Client: I want to understand the surface a nanobody covers on its target, a DUF971 domain-containing protein from an Acidobacteriota bacterium.

Target: MTESYDRQAPETLALTGDNHVLQINWDDAHVSRHRLDALRAECPCAHCQGHSPEQSLNLTPAQFAGIQLTDMAVVGRYAYNLVFSDGHNTGIYTLKILYELPNSA

Starting nanobody: EVQLVESGGGLVQAGGSLGLSCSASGLAFSINVMGWYRQAPGKQREFVARITSDGSTTYADTVKGRFTISRDNAKNTVYLQMNSLKPEDTAVYYCSSGLGERIGYWGQGTLVTVSS

Folding the sequences together gives this model.
Amino acid sequence: MTESYDRQAPETLALTGDNHVLQINWDDAHVSRHRLDALRAECPCAHCQGHSPEQSLNLTPAQFAGIQLTDMAVVGRYAYNLVFSDGHNTGIYTLKILYELPNSA
Amino acid sequence: EVQLVESGGGLVQAGGSLGLSCSASGLAFSINVMGWYRQAPGKQREFVARITSDGSTTYADTVKGRFTISRDNAKNTVYLQMNSLKPEDTAVYYCSSGLGERIGYWGQGTLVTVSS
């Protein structure tokens, strides 16, 4: 069962799985484990999500095999900008997105 | 905006001790590898110490046993405790941050001068 986000905060962040998994330990003891290829495929930016369902790119983790995280910067109080090794840097991943996204690892 | 700000540099006599700190902002600090590098006049910047997100440390051979890197993730700060200082340790010391083996950001540097 996926828990709903209600202002939980990350306590720790780590790259695990030989630097292919972002692990977040939340202050409510919830643990997120996200493969980087899955995060890249789920990028919330306008380009990756398209402007409408007909314009969706239908990205899959397989398209990003071996992708690495090159930067993770704080945006405001409730998000991170994730920068990937393919140069993609437009994704703003909110805490709600990261918390509610099902584990892929 | 990412900022790394070093402090604690100054003049110290040989055999003495000095503590440096580096305050970071704009980063997901706890997943970053933090490090210290130094550059003496007329020389290339060289590695001094590195501390990973999980606390593992690596030191240049020239400073092993004398310098200690540590971090405080609650304060977004990395430290370099320098003991048994030698004139050869005179340099501008730079804080660094990055993910994995990549360095993404540098501080402005703080000057350490060790007098004989």

Consultant: The site consists mostly of strands, taking in the target's Glu11 to Leu15, Leu69 to Gly76, and Tyr80. Every structure and outcome we discuss is computed, not measured. Numbering runs sequentially along each chain, with no antibody scheme. The starting nanobody has no reliable pose, and it is our first parent, the best design so far against which each variant is compared.

Client: Could G26R, in CDR1, give the binder a tighter hold on the target?

Consultant: No, a looser hold is predicted. Neither the glycine nor the arginine version settles into a reliable pose, so contacts cannot explain the difference.

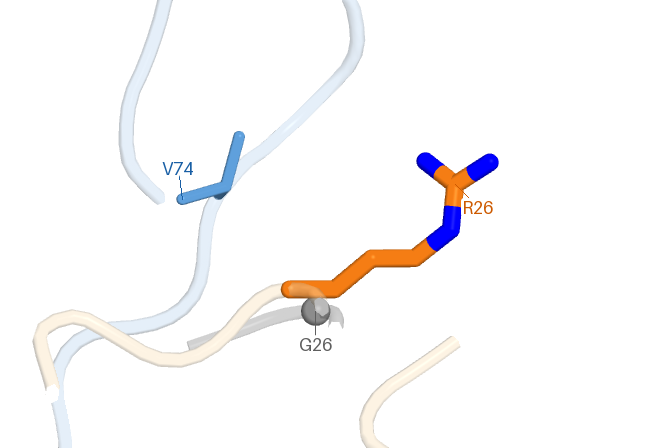
G26R near the target's Val74, with the old side chain gray, the new one orange and target residues blue, as in all the close-ups. Each close-up shows one of several predicted models, with close polar atoms joined by dashes; the text follows the consensus of the predictions, so the two can differ.

Client: Say what Y105F, in CDR3, does to the interaction.

Consultant: It loosens the predicted interaction. The mutation removes the tyrosine's hydroxyl, but with both poses uncertain, I cannot point to a lost partner.

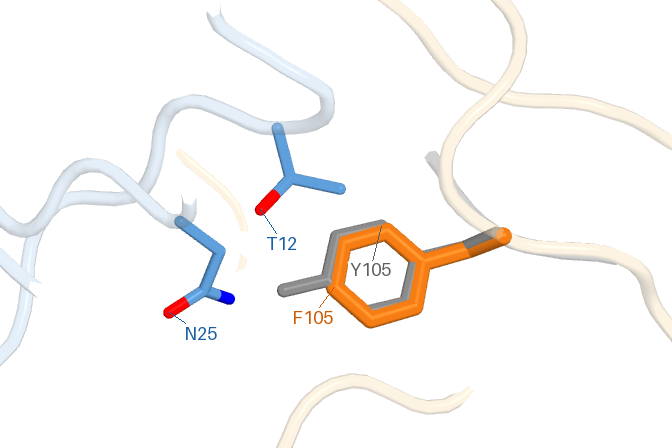
Y105F near the target's Thr12 and Asn25, with the old binder laid onto the new pose.

Client: Can G104N be regarded as beneficial for engagement?

Consultant: Yes, the predicted benefit is large, and a well-defined pose appears. In CDR3, the binder's Asn104 hydrogen-bonds to the backbone of the target's Thr70 and rests against Asp71. An amide suits exposed backbone, and replacing flexible glycine may also steady the loop. This variant becomes the parent.

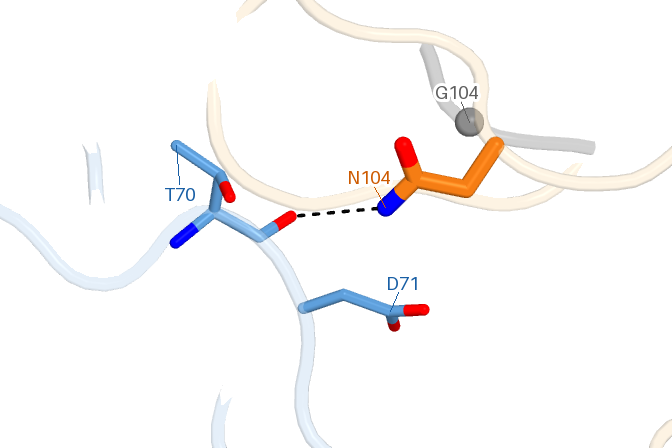
G104N beside the target's Thr70 and Asp71.

Client: Predict the consequence of A28M with R102Q.

Consultant: Probably much weaker engagement, and the pose becomes uncertain. In the parent, CDR1's Ala28 nestles against the target's Met72, their backbones hydrogen-bonded, while CDR3's Arg102 leans on Thr70. Methionine might crowd that close backbone pairing, but the mutations come together, so neither can be singled out.

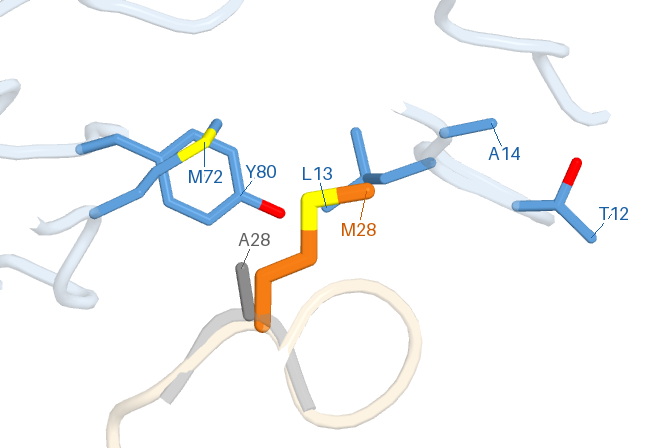
A28M near the target's Leu13, Met72 and Tyr80, with the variant laid onto the parent's pose.

Client: Might the variant with N104S and Y105H bind more poorly?

Consultant: Yes, poorer binding is expected. The binder's Ser104 keeps the hydrogen bond to the target's Thr70 backbone, and His105 keeps the one Tyr105 makes to Asp71. However, neither smaller side chain packs against Asp71 as its predecessor does, which suggests that close fit matters alongside hydrogen bonding.

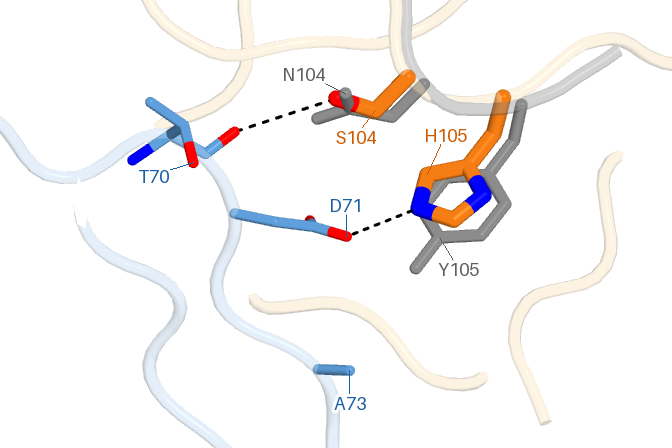
N104S and Y105H beside the target's Thr70, Asp71 and Ala73.

Client: Frankly, is R102N bad news for binding?

Consultant: No, the prediction is neutral. The binder's Arg102 lies against the target's Thr70, whereas asparagine only grazes it, so that contact seems dispensable. This makes A28M the likelier cause of the earlier pair's loss, though glutamine itself is untested alone. The parent keeps arginine.

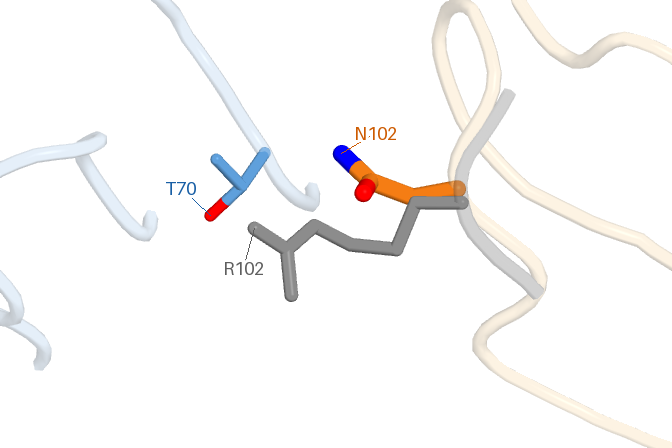
R102N beside the target's Thr70.

Client: Could N32Y give the binder a tighter hold?

Consultant: Yes, a tighter hold is predicted. Asn32, in CDR1, has no consistent contact with the target. Tyrosine hydrogen-bonds to the target's Asp71 and the backbone of Met72, presumably because its long ring carries a hydroxyl to partners that asparagine cannot reach. The new parent carries G104N and N32Y.

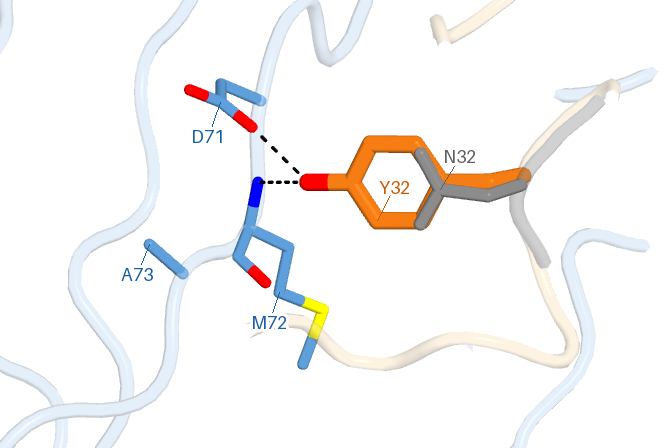
N32Y beside the target's Asp71, Met72 and Ala73.

Client: Say what S30F with I31E does to the interaction.

Consultant: It greatly loosens the modelled interaction, leaving no dependable pose. In the parent's CDR1, Ser30 hydrogen-bonds to the backbone of the target's Leu13, and Ile31 sits against Leu13, Ala14, Leu15 and Met72. One mutation removes a hydroxyl and the other brings charge to a hydrophobic patch. Either could be responsible.

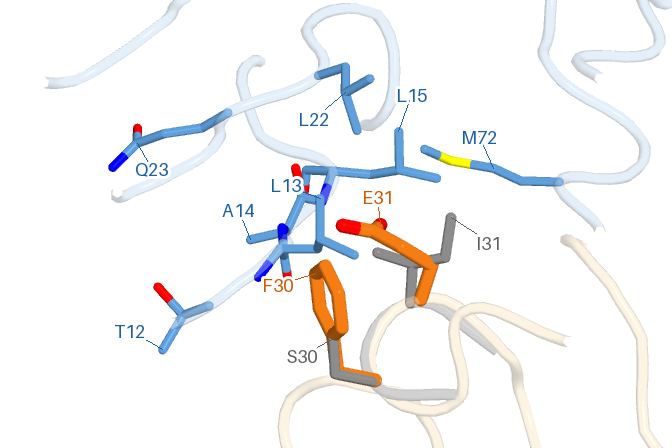
S30F and I31E near the target's Leu13, Ala14, Leu15 and Met72, with the variant laid onto the parent's pose.

Client: Can R102K be regarded as beneficial?

Consultant: No, it is predicted to be inconsequential. Lysine retains the positive charge but gives up the binder's contact with the target's Thr70, again suggesting that this contact contributes little. Arg102 stays.

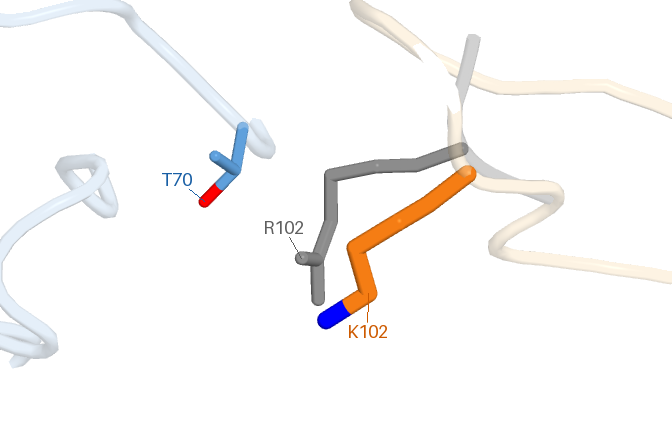
R102K near the target's Thr70.

Client: Predict the consequence of G26M.

Consultant: Probably much weaker engagement. The binder's Gly26 makes a backbone-to-backbone hydrogen bond with the target's Val74, and with methionine the whole pose becomes unreliable. Methionine could in principle make the same bond, so the contacts leave this loss unexplained.

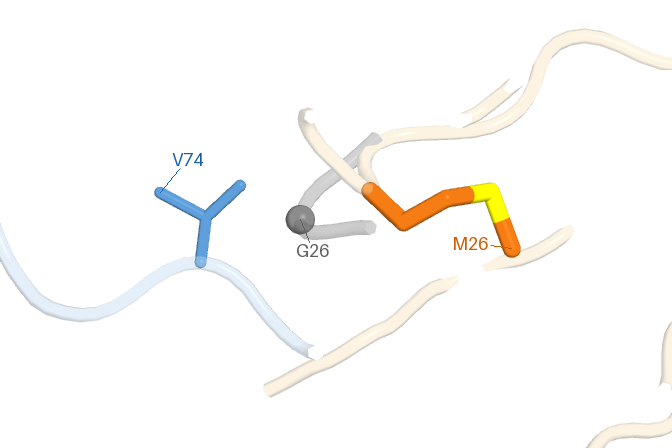
G26M near the target's Val74, with the variant laid onto the parent's pose.

Client: Might a variant with Y105H alone bind more poorly?

Consultant: Yes, poorer binding is expected. The binder's His105 still hydrogen-bonds to the target's Asp71 but loses tyrosine's packing against it. With the mutation isolated, the larger ring's fit looks valuable, and its loss could account for the earlier drop alongside N104S.

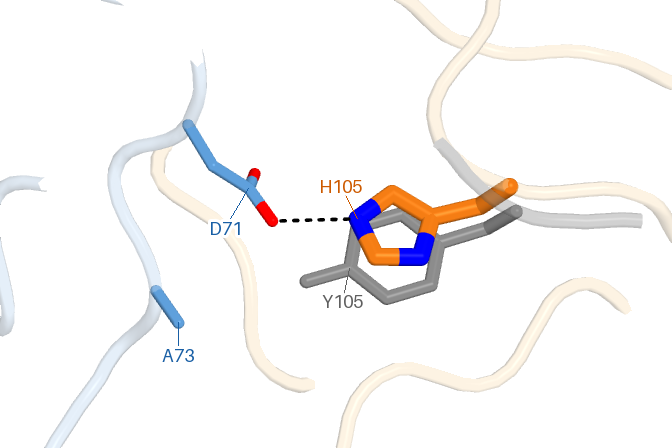
Y105H beside the target's Asp71 and Ala73.

Client: Is G26R together with S30D bad news for binding?

Consultant: No, good news: predicted binding rises. The binder's Arg26 keeps the backbone bond with the target's Val74, packs against that valine and adds a hydrogen bond to the Gly76 backbone. Asp30 keeps serine's bond to the Leu13 backbone and now packs against Leu13 too. Both ends of this CDR1 stretch gain contact, so I cannot divide the credit. G26R alone fares worse in the starting nanobody, so its effect may depend on an established pose or on Asp30. Both mutations join the parent.

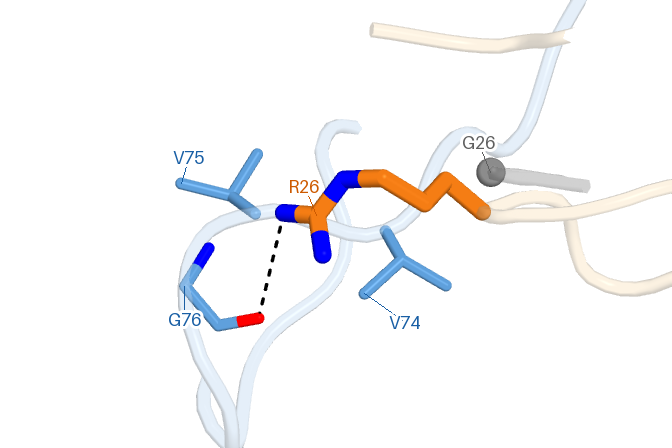
G26R beside the target's Val74, Val75 and Gly76.

Client: Could R26Y with N104R give a tighter hold?

Consultant: No, a far looser hold is predicted. The binder's Tyr26 keeps the backbone pairing with the target's Val74 but loses both the packing there and the bond to Gly76. Arg104 packs against the target's Asp71 and forms a salt bridge with it, yet gives up the bond to the Thr70 backbone. Whichever mutation costs more, the new charge pair does not rescue the variant.

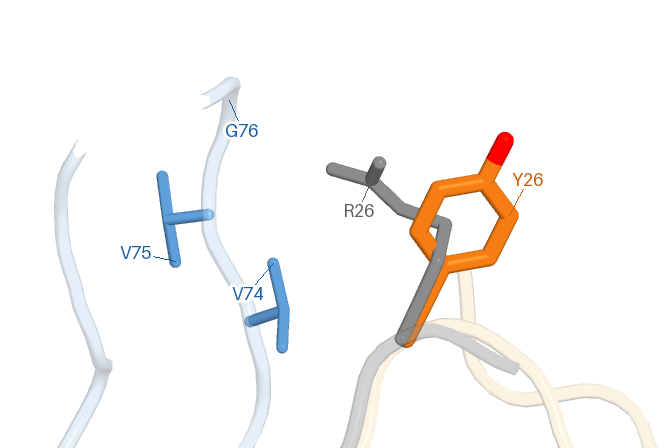
R26Y beside the target's Val74, Val75 and Gly76.

Client: Say what I31E does on its own.

Consultant: It sharply loosens the predicted interaction, and no reliable pose remains. The binder's Ile31 bridges both target segments, touching Leu13, Ala14 and Leu15 on one and Met72 on the other. Glutamate would probably have to shed water there with no positive partner to compensate. This mutation could be enough to explain the earlier loss with S30F.

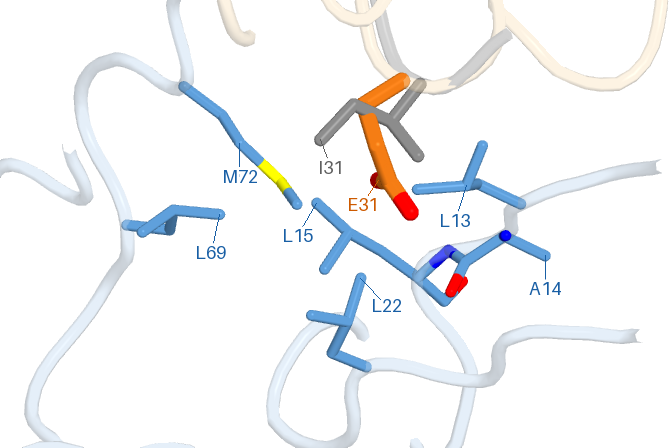
I31E near the target's Leu13, Ala14, Leu15 and Met72, with the variant laid onto the parent's pose.

Client: Can D30P with Y32D be regarded as beneficial?

Consultant: No, the pair is predicted to be highly detrimental, and the pose is no longer trustworthy. In the parent, Asp30 bonds to the target's Leu13 backbone, and Tyr32 to Asp71 and the Met72 backbone. Proline cannot donate a hydrogen bond and constrains the loop, while a short, negative Asp32 could be repelled by Asp71. These explanations are plausible but cannot be separated.

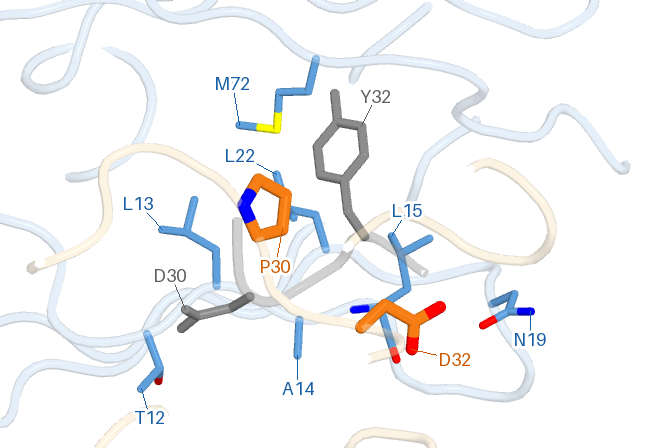
D30P and Y32D with the target's Thr12, Leu13, Leu15 and Met72.

Client: Predict the consequence of L27A.

Consultant: Probably much weaker engagement. The binder's Leu27 only brushes the target's Met72, Ala73 and Val74, and alanine brushes Val74 alone. The larger losses are next door: Arg26 loses its packing on Val74 and its bond to Gly76, and Ala28 loses its backbone bond with Met72. I infer that leucine holds CDR1 in the shape its neighbors need.

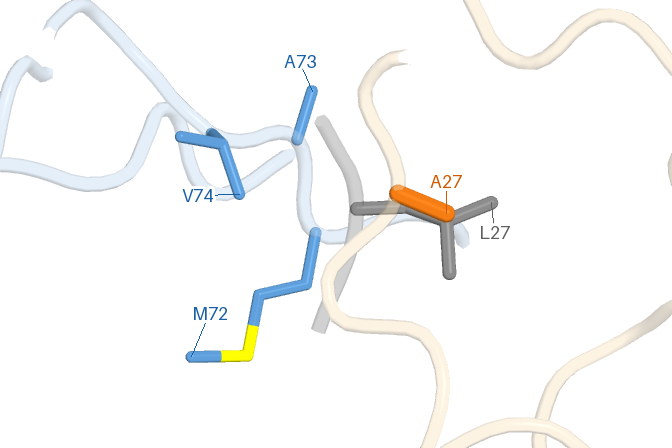
L27A beside the target's Met72, Ala73 and Val74.

Client: Might the D30E variant bind more poorly?

Consultant: Yes, poorer binding is expected. The binder's Glu30 preserves the hydrogen bond and packing with the target's Leu13, and even reaches Thr12, so the contacts do not explain the drop. A longer, more flexible side chain may simply cost more to hold in place.

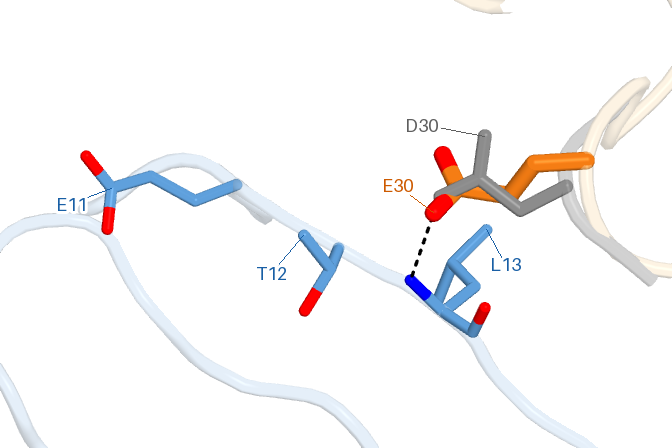
D30E beside the target's Glu11, Thr12 and Leu13.

Client: Is N104Y with Y105F bad news for binding?

Consultant: Yes, predicted binding suffers badly, and the pose becomes uncertain. In the parent, Asn104 hydrogen-bonds to the target's Thr70 backbone, while Tyr105 bonds to Asp71 and lies against it. A bulky ring may not fit at 104, and Phe105 has no hydroxyl to offer the aspartate. Their separate effects in this parent are unknown.

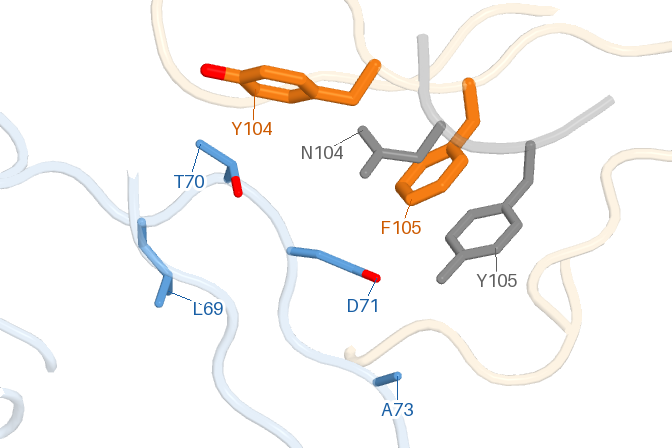
N104Y and Y105F with the target's Leu69, Thr70, Asp71 and Ala73.

Client: Which design comes out best overall?

Consultant: The one carrying G26R, S30D, N32Y and G104N. Its modelled interface is well defined, and it is predicted to bind far better than the starting nanobody.

Final nanobody: EVQLVESGGGLVQAGGSLGLSCSASRLAFDIYVMGWYRQAPGKQREFVARITSDGSTTYADTVKGRFTISRDNAKNTVYLQMNSLKPEDTAVYYCSSGLGERINYWGQGTLVTVSS

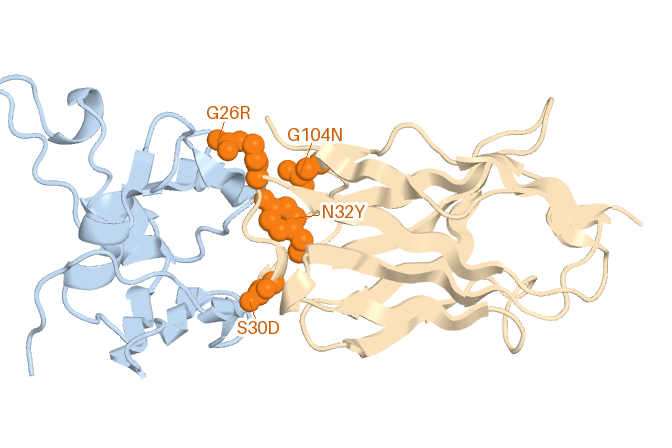
The whole final complex, with the target pale blue, the binder pale orange and the side chains that differ from the start as orange spheres.

Client: So what does this target want from a binder?

Consultant: The predictions favor a CDR1 that pairs backbone to backbone with the target, through binder positions 26 and 28 against Val74 and Met72. Within that loop, they favor arginine at 26 reaching Gly76, together with a short aspartate at 30 against Leu13. They also favor leucine at 27 as an apparent support, probably a small residue at 28, hydrophobic isoleucine at 31 between the target's segments, and tyrosine at 32 reaching Asp71 and Met72.

In CDR3, they favor asparagine at 104 for the target's Thr70 backbone, and tyrosine at 105 to both bond with and cover Asp71. The binder's Leu99 lies against the target's Leu69, Thr70 and Asp71, though its importance is untested, and position 102 tolerates asparagine or lysine.

The predictions argue against charge at 31, methionine at 26, shrinking 27 or 105, and lengthening the acid at 30. Bulky residues at 104 are suspect too, although they appear only alongside other mutations.